The target is the flagellar protein FlgN: MDAILTPVSIGELIDKITILQIKAERIDDAAKLANVRTELDGLLPLLQQQLQAQPALAALQQQLKAINERMWDIQDQLRDKEAAQVFDDAFIQLARGVYGTNGERVQVKNEINRLAGSALVEEKQYQGE

The starting nanobody, numbered sequentially along its chain: DVQLVESGGGLVQPGGSLRLSCAASGRTISIYDMGWFRQAPGKEREFVVAIAWNGGTIDAVSLEGRFTISRDNAKNTVYLQINSLRPEDTAVYYCASELGTIEAFRNVDSSGGYWGQGTLVTVSS

The two are predicted to dock like this:
């Protein structure tokens, strides 16, 4: 049975880069930070190539990074509340915030794909036959 | 890029336990969220459990805590411990990786496309 390969869309590339940038800004663990920088260094040339071809992607990249920063903050707060076993109304609103923020993330990724002319939409494919 | 290979599946009796492994190659998983999905015959693939890069887990509520995920970053491997196996747990089990948010695993369609080939678990006497 053959392995199934799924191409990486431009929306996925930019999403990964914004997440790696956030990790590089916020992670304290030196070994993890080194891993983040290694992956980021491998991807940034591809981003520069895309930005040269389509400068309008820069605004979408900033928008996606802001969305991923909000997601990071929501998840940190949920983690803190779970560690303290505090499951109050604020916990519920944070959990709802994950849904809404992820919806915005998917919308921006799809817009990046349409602008870049990618053959793939972030919308999903199963890797089976 | 990352390649994921699941192993450890097999035939087990109801009430038994099984431990699945997911070996990653190509890149270290230390900064990735990792998760398990399953697909029973004739059913859609469904989320089982996931573990964040910095700790913390989420699981499918319907599985009643019988599924435990763990990771060993030194071996670049993720494990799924399945306890109190039931016939309805029969499925092909898939490992997946996600860089963004662990909550993306709850929506199978949002996964980034790094999936293994799967390993079959059959629960029957």
């Amino acid at each position: 049975m053959d392995a199934i390969l799924t191409p990486v869309s431009i929306g996925e590339l930019i999403d990964k880069i914004t997440i790696l940038q956030i990790k590089a800004e916020r992670i304290d663990d030196a070994a993890k930070l080194a891993n983040v920088r290694t992956e980021l260094d491998g991807l940034l040339p591809l981003l520069q190539q895309q930005l040269q071809a389509q400068p309008a992607l820069a605004a979408l990249q900033q928008q996606l990074k802001a969305i991923n920063e909000r997601m990071w903050d929501i998840q940190d707060q949920l983690r803190d509340k779970e560690a303290a076993q505090v499951f109050d109304d604020a916990f519920i609103q944070l959990a709802r915030g994950v849904y809404g923020t992820n919806g915005e993330r998917v919308q921006v990724k799809n817009e990046i794909n349409r602008l870049a002319g990618s053959a793939l939409v972030e919308e999903k494919q199963y890797q089976g036959e | 890029d990352v390649q994921l290979v699941e192993s450890g599946g097999g035939l087990v009796q109801p009430g038994g336990s099984l431990r699945l492994s997911c070996a990653a190659s190509g890149r270290t998983i230390s900064i990735y969220d990792m998760g398990w999905f399953r697909q029973a015959p004739g059913k859609e693939r469904e989320f089982v459990v996931a573990i964040a890069w910095n700790g913390g887990t989420i699981d499918a509520v319907s599985l009643e805590g019988r599924f435990t995920i763990s990771r060993d970053n030194a071996k670049n491997t993720v494990y799924l411990q399945i306890n109190s196996l039931r016939p309805e747990d029969t499925a092909v089990y898939y490992c997946a990786s996600e860089l963004g948010t662990i909550e993306a695993f709850r929506n199978v369609d949002s996964s980034g496309g790094y999936w293994g080939q799967g390993t079959l678990v059959t629960v029957s006497s």

All structures and binding outcomes here are computed predictions, not measurements.

The binder swap S30F, in CDR1, is predicted to weaken binding greatly. Serine hydrogen-bonds to target N35, whereas the variant has no reliable placement. Phenylalanine lacks the hydroxyl, and its ring is probably too bulky here.

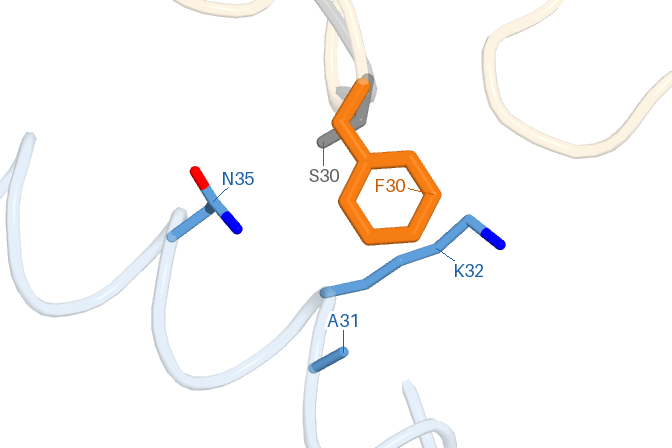
Binder S30F beside target A31, K32 and N35, with the old side chain gray, the new one orange and target residues blue. Throughout, dashed lines are the polar contacts of just the one model drawn; only those that persist from model to model count as bonds in the text.

With T101S in CDR3, the modelled interface deteriorates. Both residues rest against target M71 and hydrogen-bond to target Q75, so these contacts do not explain the decline. The binder shifts, hinting that threonine's methyl group helps seat the loop.

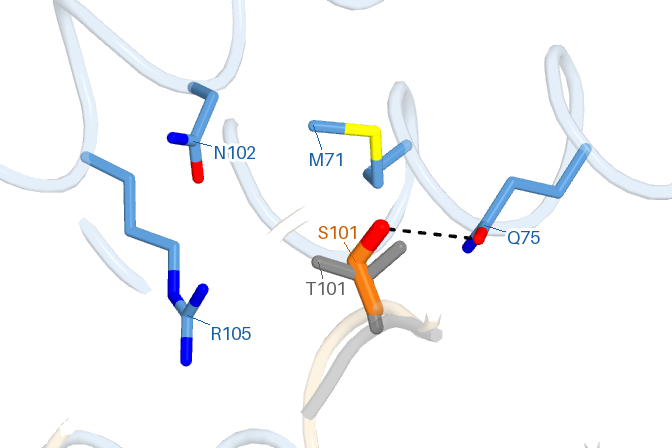
Binder T101S with target M71, Q75, N102 and R105.

L99S, also in CDR3, is predicted to be strongly deleterious. Leucine lies against target K16 and L20; with serine, no convincing complex forms. A small polar group presumably cannot cover the nonpolar surface offered by a leucine and a lysine's hydrocarbon stem.

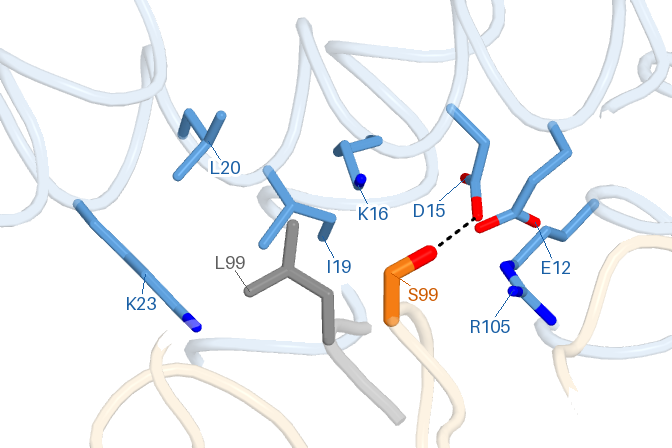
Binder L99S among target residues including K16, I19 and L20.

R27S/V108S, spanning CDR1 and CDR3, is expected to hurt. Arginine leans on target E39, which serine only grazes, while binder position 108 has no lasting contact either way. The binder moves, and its D109 gains a hydrogen bond to target N102. Losing a positive charge beside a glutamate may be the cost, but neither swap is tested alone.

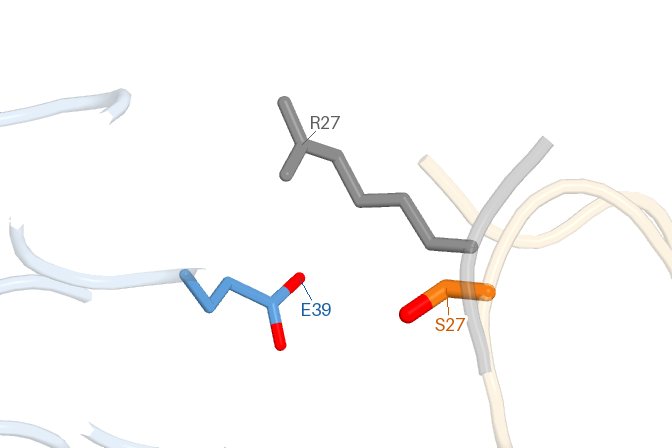
Binder R27S next to target E39.

Pairing the CDR3 swaps L99S/S110G is predicted to diminish binding sharply. Binder S110 only brushes target N102 beforehand, and the variant cannot be placed with confidence. L99S alone does similar damage, and the glycine brings no evident rescue.

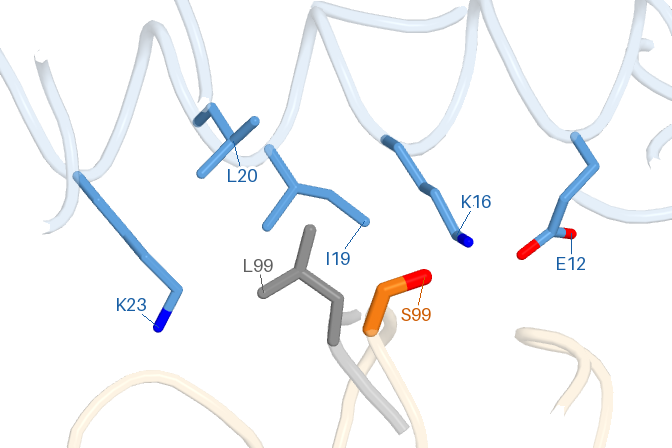
Binder L99S overlaid on the earlier pose, near target K16, I19 and L20.

The modelled interface deteriorates badly with G100V in CDR3. Glycine sits just within reach of target I19 and R105, and valine leaves the binding mode uncertain. There may be no room for a side chain, or the loop may need glycine's backbone freedom.

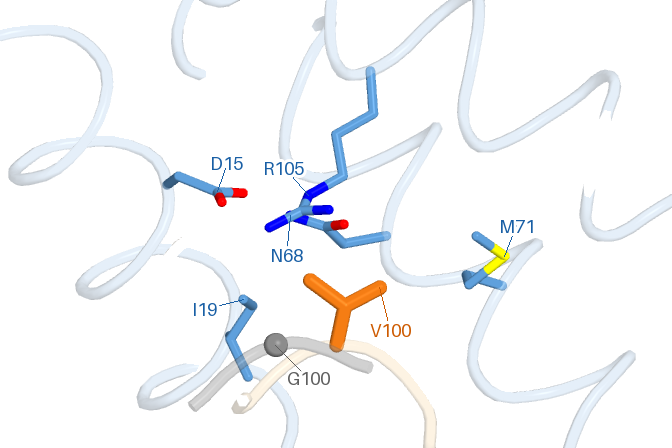
Binder G100V with target D15, I19, N68, M71 and R105.

I31W/V108I is predicted to weaken binding severely. In CDR1, binder I31 nestles among target K32, N35, V36 and E39, while binder V108 has no stable partner. The variant finds no dependable pose. Crowding by tryptophan is a plausible cause, though the paired swaps prevent firm attribution.

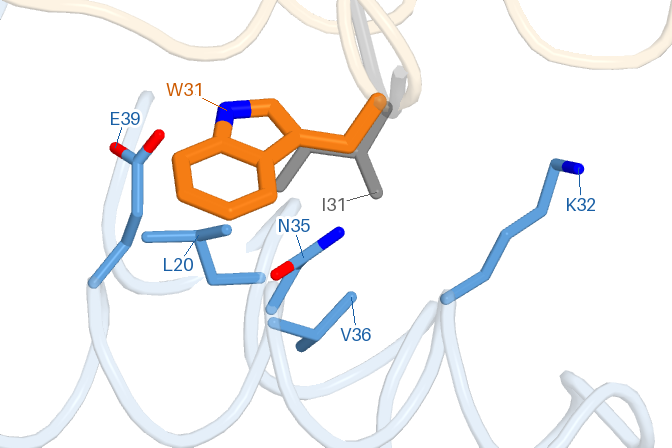
Binder I31W overlaid on the earlier pose, with target K32, N35, V36 and E39.

T28G in CDR1 is predicted to be neutral. Threonine's contact with target N35 disappears, the binder shifts, and its E98 loses a salt bridge to target R105. Neither interaction appears essential, but nothing is gained overall, so the starting sequence remains the best design so far.

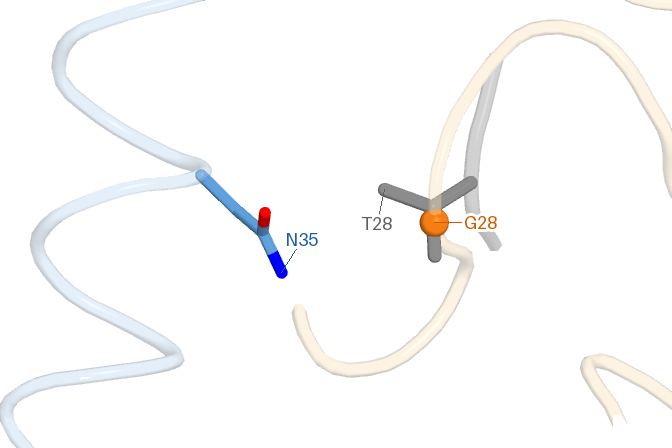
Binder T28G beside target N35.

In CDR2, W53Y is expected to hurt considerably. Tryptophan spans target I27, K32 and W72, whereas tyrosine yields no trustworthy arrangement. Both are aromatic, but this largely nonpolar patch seems to need the broader indole ring.

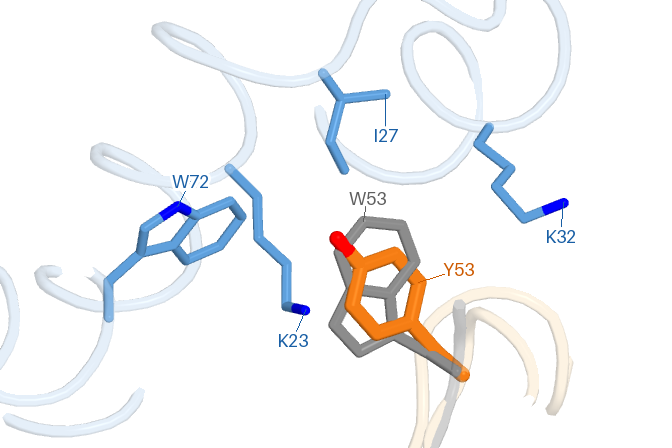
Binder W53Y overlaid on the earlier pose, with target K23, I27, K32 and W72.

G56Y, also in CDR2, is predicted to strengthen binding. Glycine makes no persistent contact, but tyrosine settles against target Q75 and R79, whose long side chains can lie along an aromatic face. The binder repositions: its W53 adds target K23, its L99 reaches target E39, and its E98 trades a salt bridge with target R105 for one with K16. Meanwhile, binder T28 and T101 leave target N35 and M71, respectively. The gain may reflect both the added ring and this rearrangement. G56Y is carried forward in the best design so far.

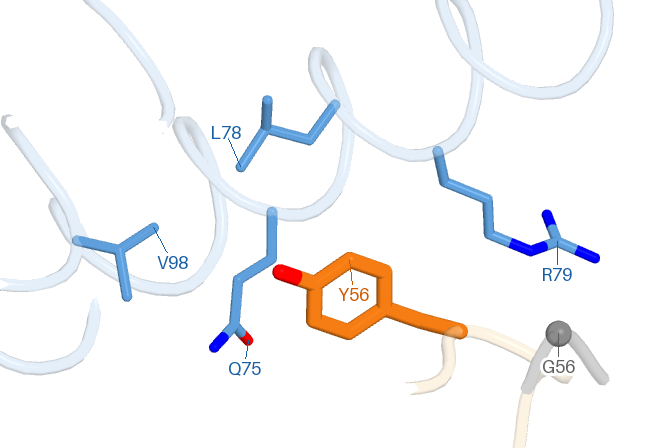
Binder G56Y with target Q75, L78, R79 and V98.

On that background, S30Q is predicted to diminish binding. Serine now rests against target K32, while glutamine merely skims target A66 in a shifted pose. Binder W53, Y56 and E98 lose their respective contacts with target K23, Q75 and K16. Together with S30F, this suggests that the position favors a small residue.

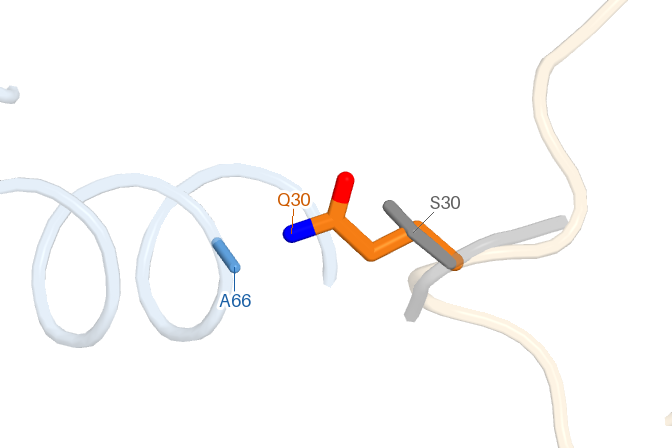
Binder S30Q near target A66, with the old binder overlaid on the new pose.

Repeating W53Y with Y56 present is predicted to be highly deleterious. Tryptophan here touches target K23, I27, K32 and W72, and its replacement again leaves no well-defined complex. The added ring nearby apparently cannot compensate for the indole.

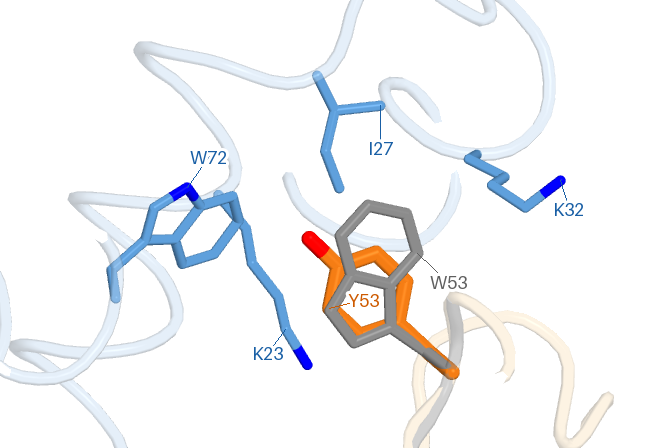
Binder W53Y overlaid on the earlier design's pose, beside target K23, I27, K32 and W72.

With I31L, the modelled interface deteriorates steeply. Isoleucine fits against target K32, N35 and V36, and its backbone hydrogen-bonds to target K23. The leucine variant has no reliable pose. Since the two residues match in size and are both hydrophobic, the position of the branch probably matters.

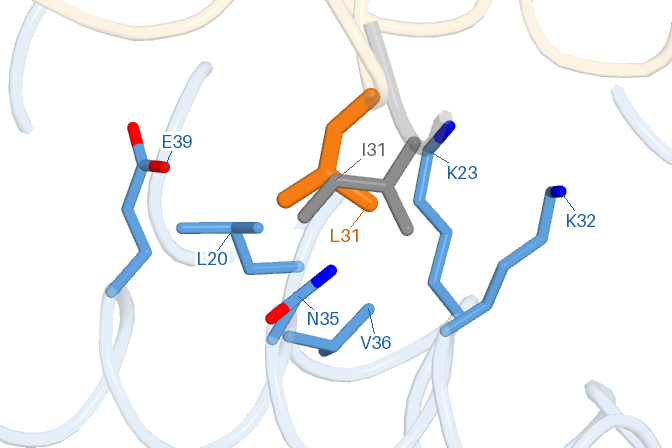
Binder I31L among target L20, K23, K32, N35, V36 and E39.

Y32I/S110N, in CDR1 and CDR3, is predicted to boost binding. Tyrosine's hydrogen bond to target E39 is lost, isoleucine makes no lasting contact, and binder position 110 has none before or after. Elsewhere, binder T28 regains target N35. These contacts do not readily explain the improvement; an indirect effect on loop shape is possible. Neither swap can be credited alone, and both join G56Y in the best design so far.

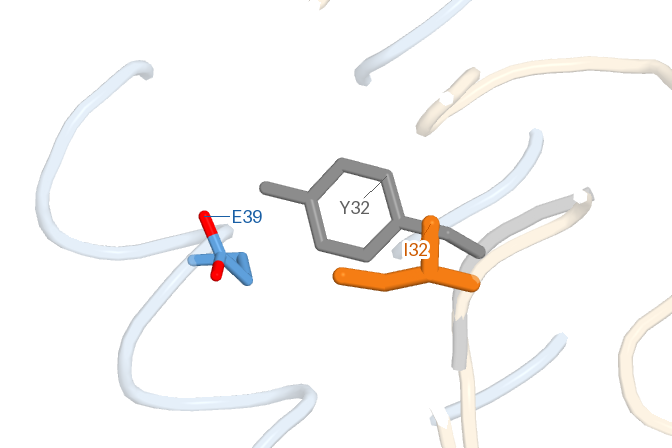
Binder Y32I next to target E39.

Added to that design, L99M is expected to hurt substantially. Leucine lies against target K16 and E39, whereas methionine instead makes a backbone hydrogen bond to target R105. The binder moves, and its T101 parts from target I19. The flexible, unbranched chain may brace the loop less well than leucine.

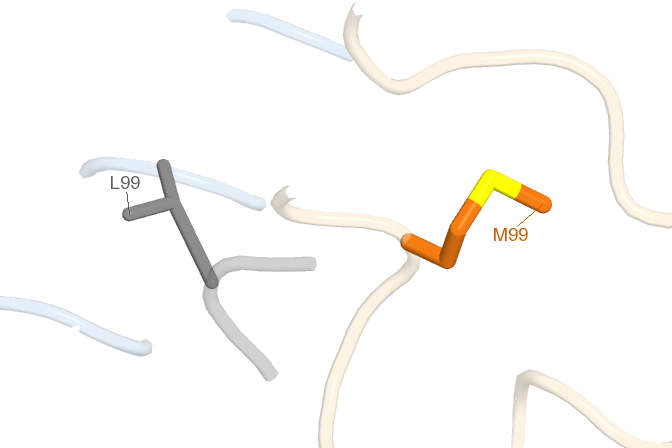
Binder L99M, with the old binder overlaid on the new pose.

L99F is predicted to weaken binding drastically. Leucine's fit against target K16 and E39 gives way to an unresolved binding mode. With serine, methionine and phenylalanine all faring poorly, the site seems to select for leucine's shape as well as its hydrophobicity.

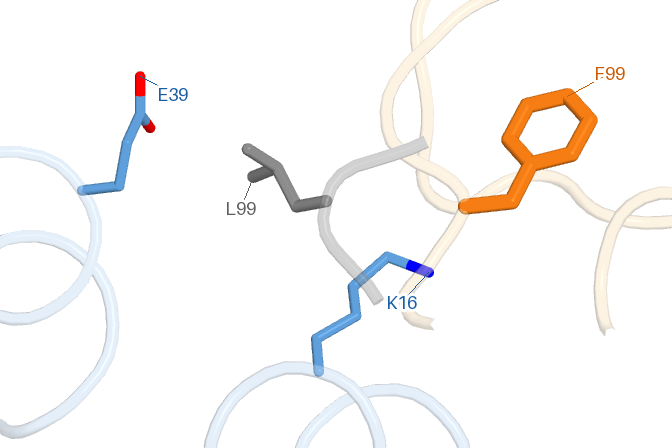
Binder L99F overlaid on the earlier pose, with target K16 and E39.

The best design overall carries Y32I/G56Y/S110N. Its interface is modelled with confidence, and it is predicted to bind far better than the starting nanobody.

Its sequence is: DVQLVESGGGLVQPGGSLRLSCAASGRTISIIDMGWFRQAPGKEREFVVAIAWNGYTIDAVSLEGRFTISRDNAKNTVYLQINSLRPEDTAVYYCASELGTIEAFRNVDNSGGYWGQGTLVTVSS

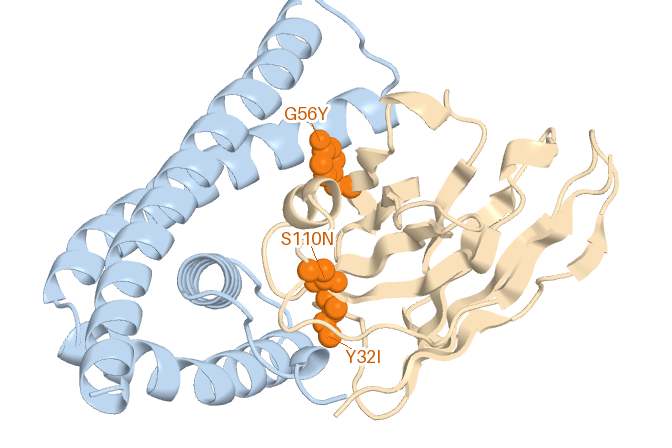
The whole final complex, with the target pale blue, the binder pale orange and side chains that differ from the start as orange spheres.

Against FlgN, the predictions favor closely fitted hydrophobic residues from all three binder loops: isoleucine at 31 against target K32, N35 and V36, tryptophan at 53 against target K23, I27, K32 and W72, and leucine at 99 against target K16 and E39. Many of these partners are charged or polar, but their carbon stems still offer packing surface. A tyrosine at binder position 56 extends the interface onto target Q75 and R79.

Around this core, the predictions favor a binder with a small serine at 30, glycine at 100 and threonine at 101, which ends up against target I19 and R105. The final model adds polar support: binder R27 and E98 form salt bridges with target E39 and K16, and binder N54 and E103 hydrogen-bond to target R79 and Q75. Binder E98 and D109 also sit near the like-charged target E12, a possible liability left untested.

The swaps to avoid are added bulk at binder positions 30 and 100 and replacements at 31, 53 and 99, where even conservative changes carry large predicted penalties. The modelled room for change lies at positions 28, 32, 56 and 110, around a core left intact.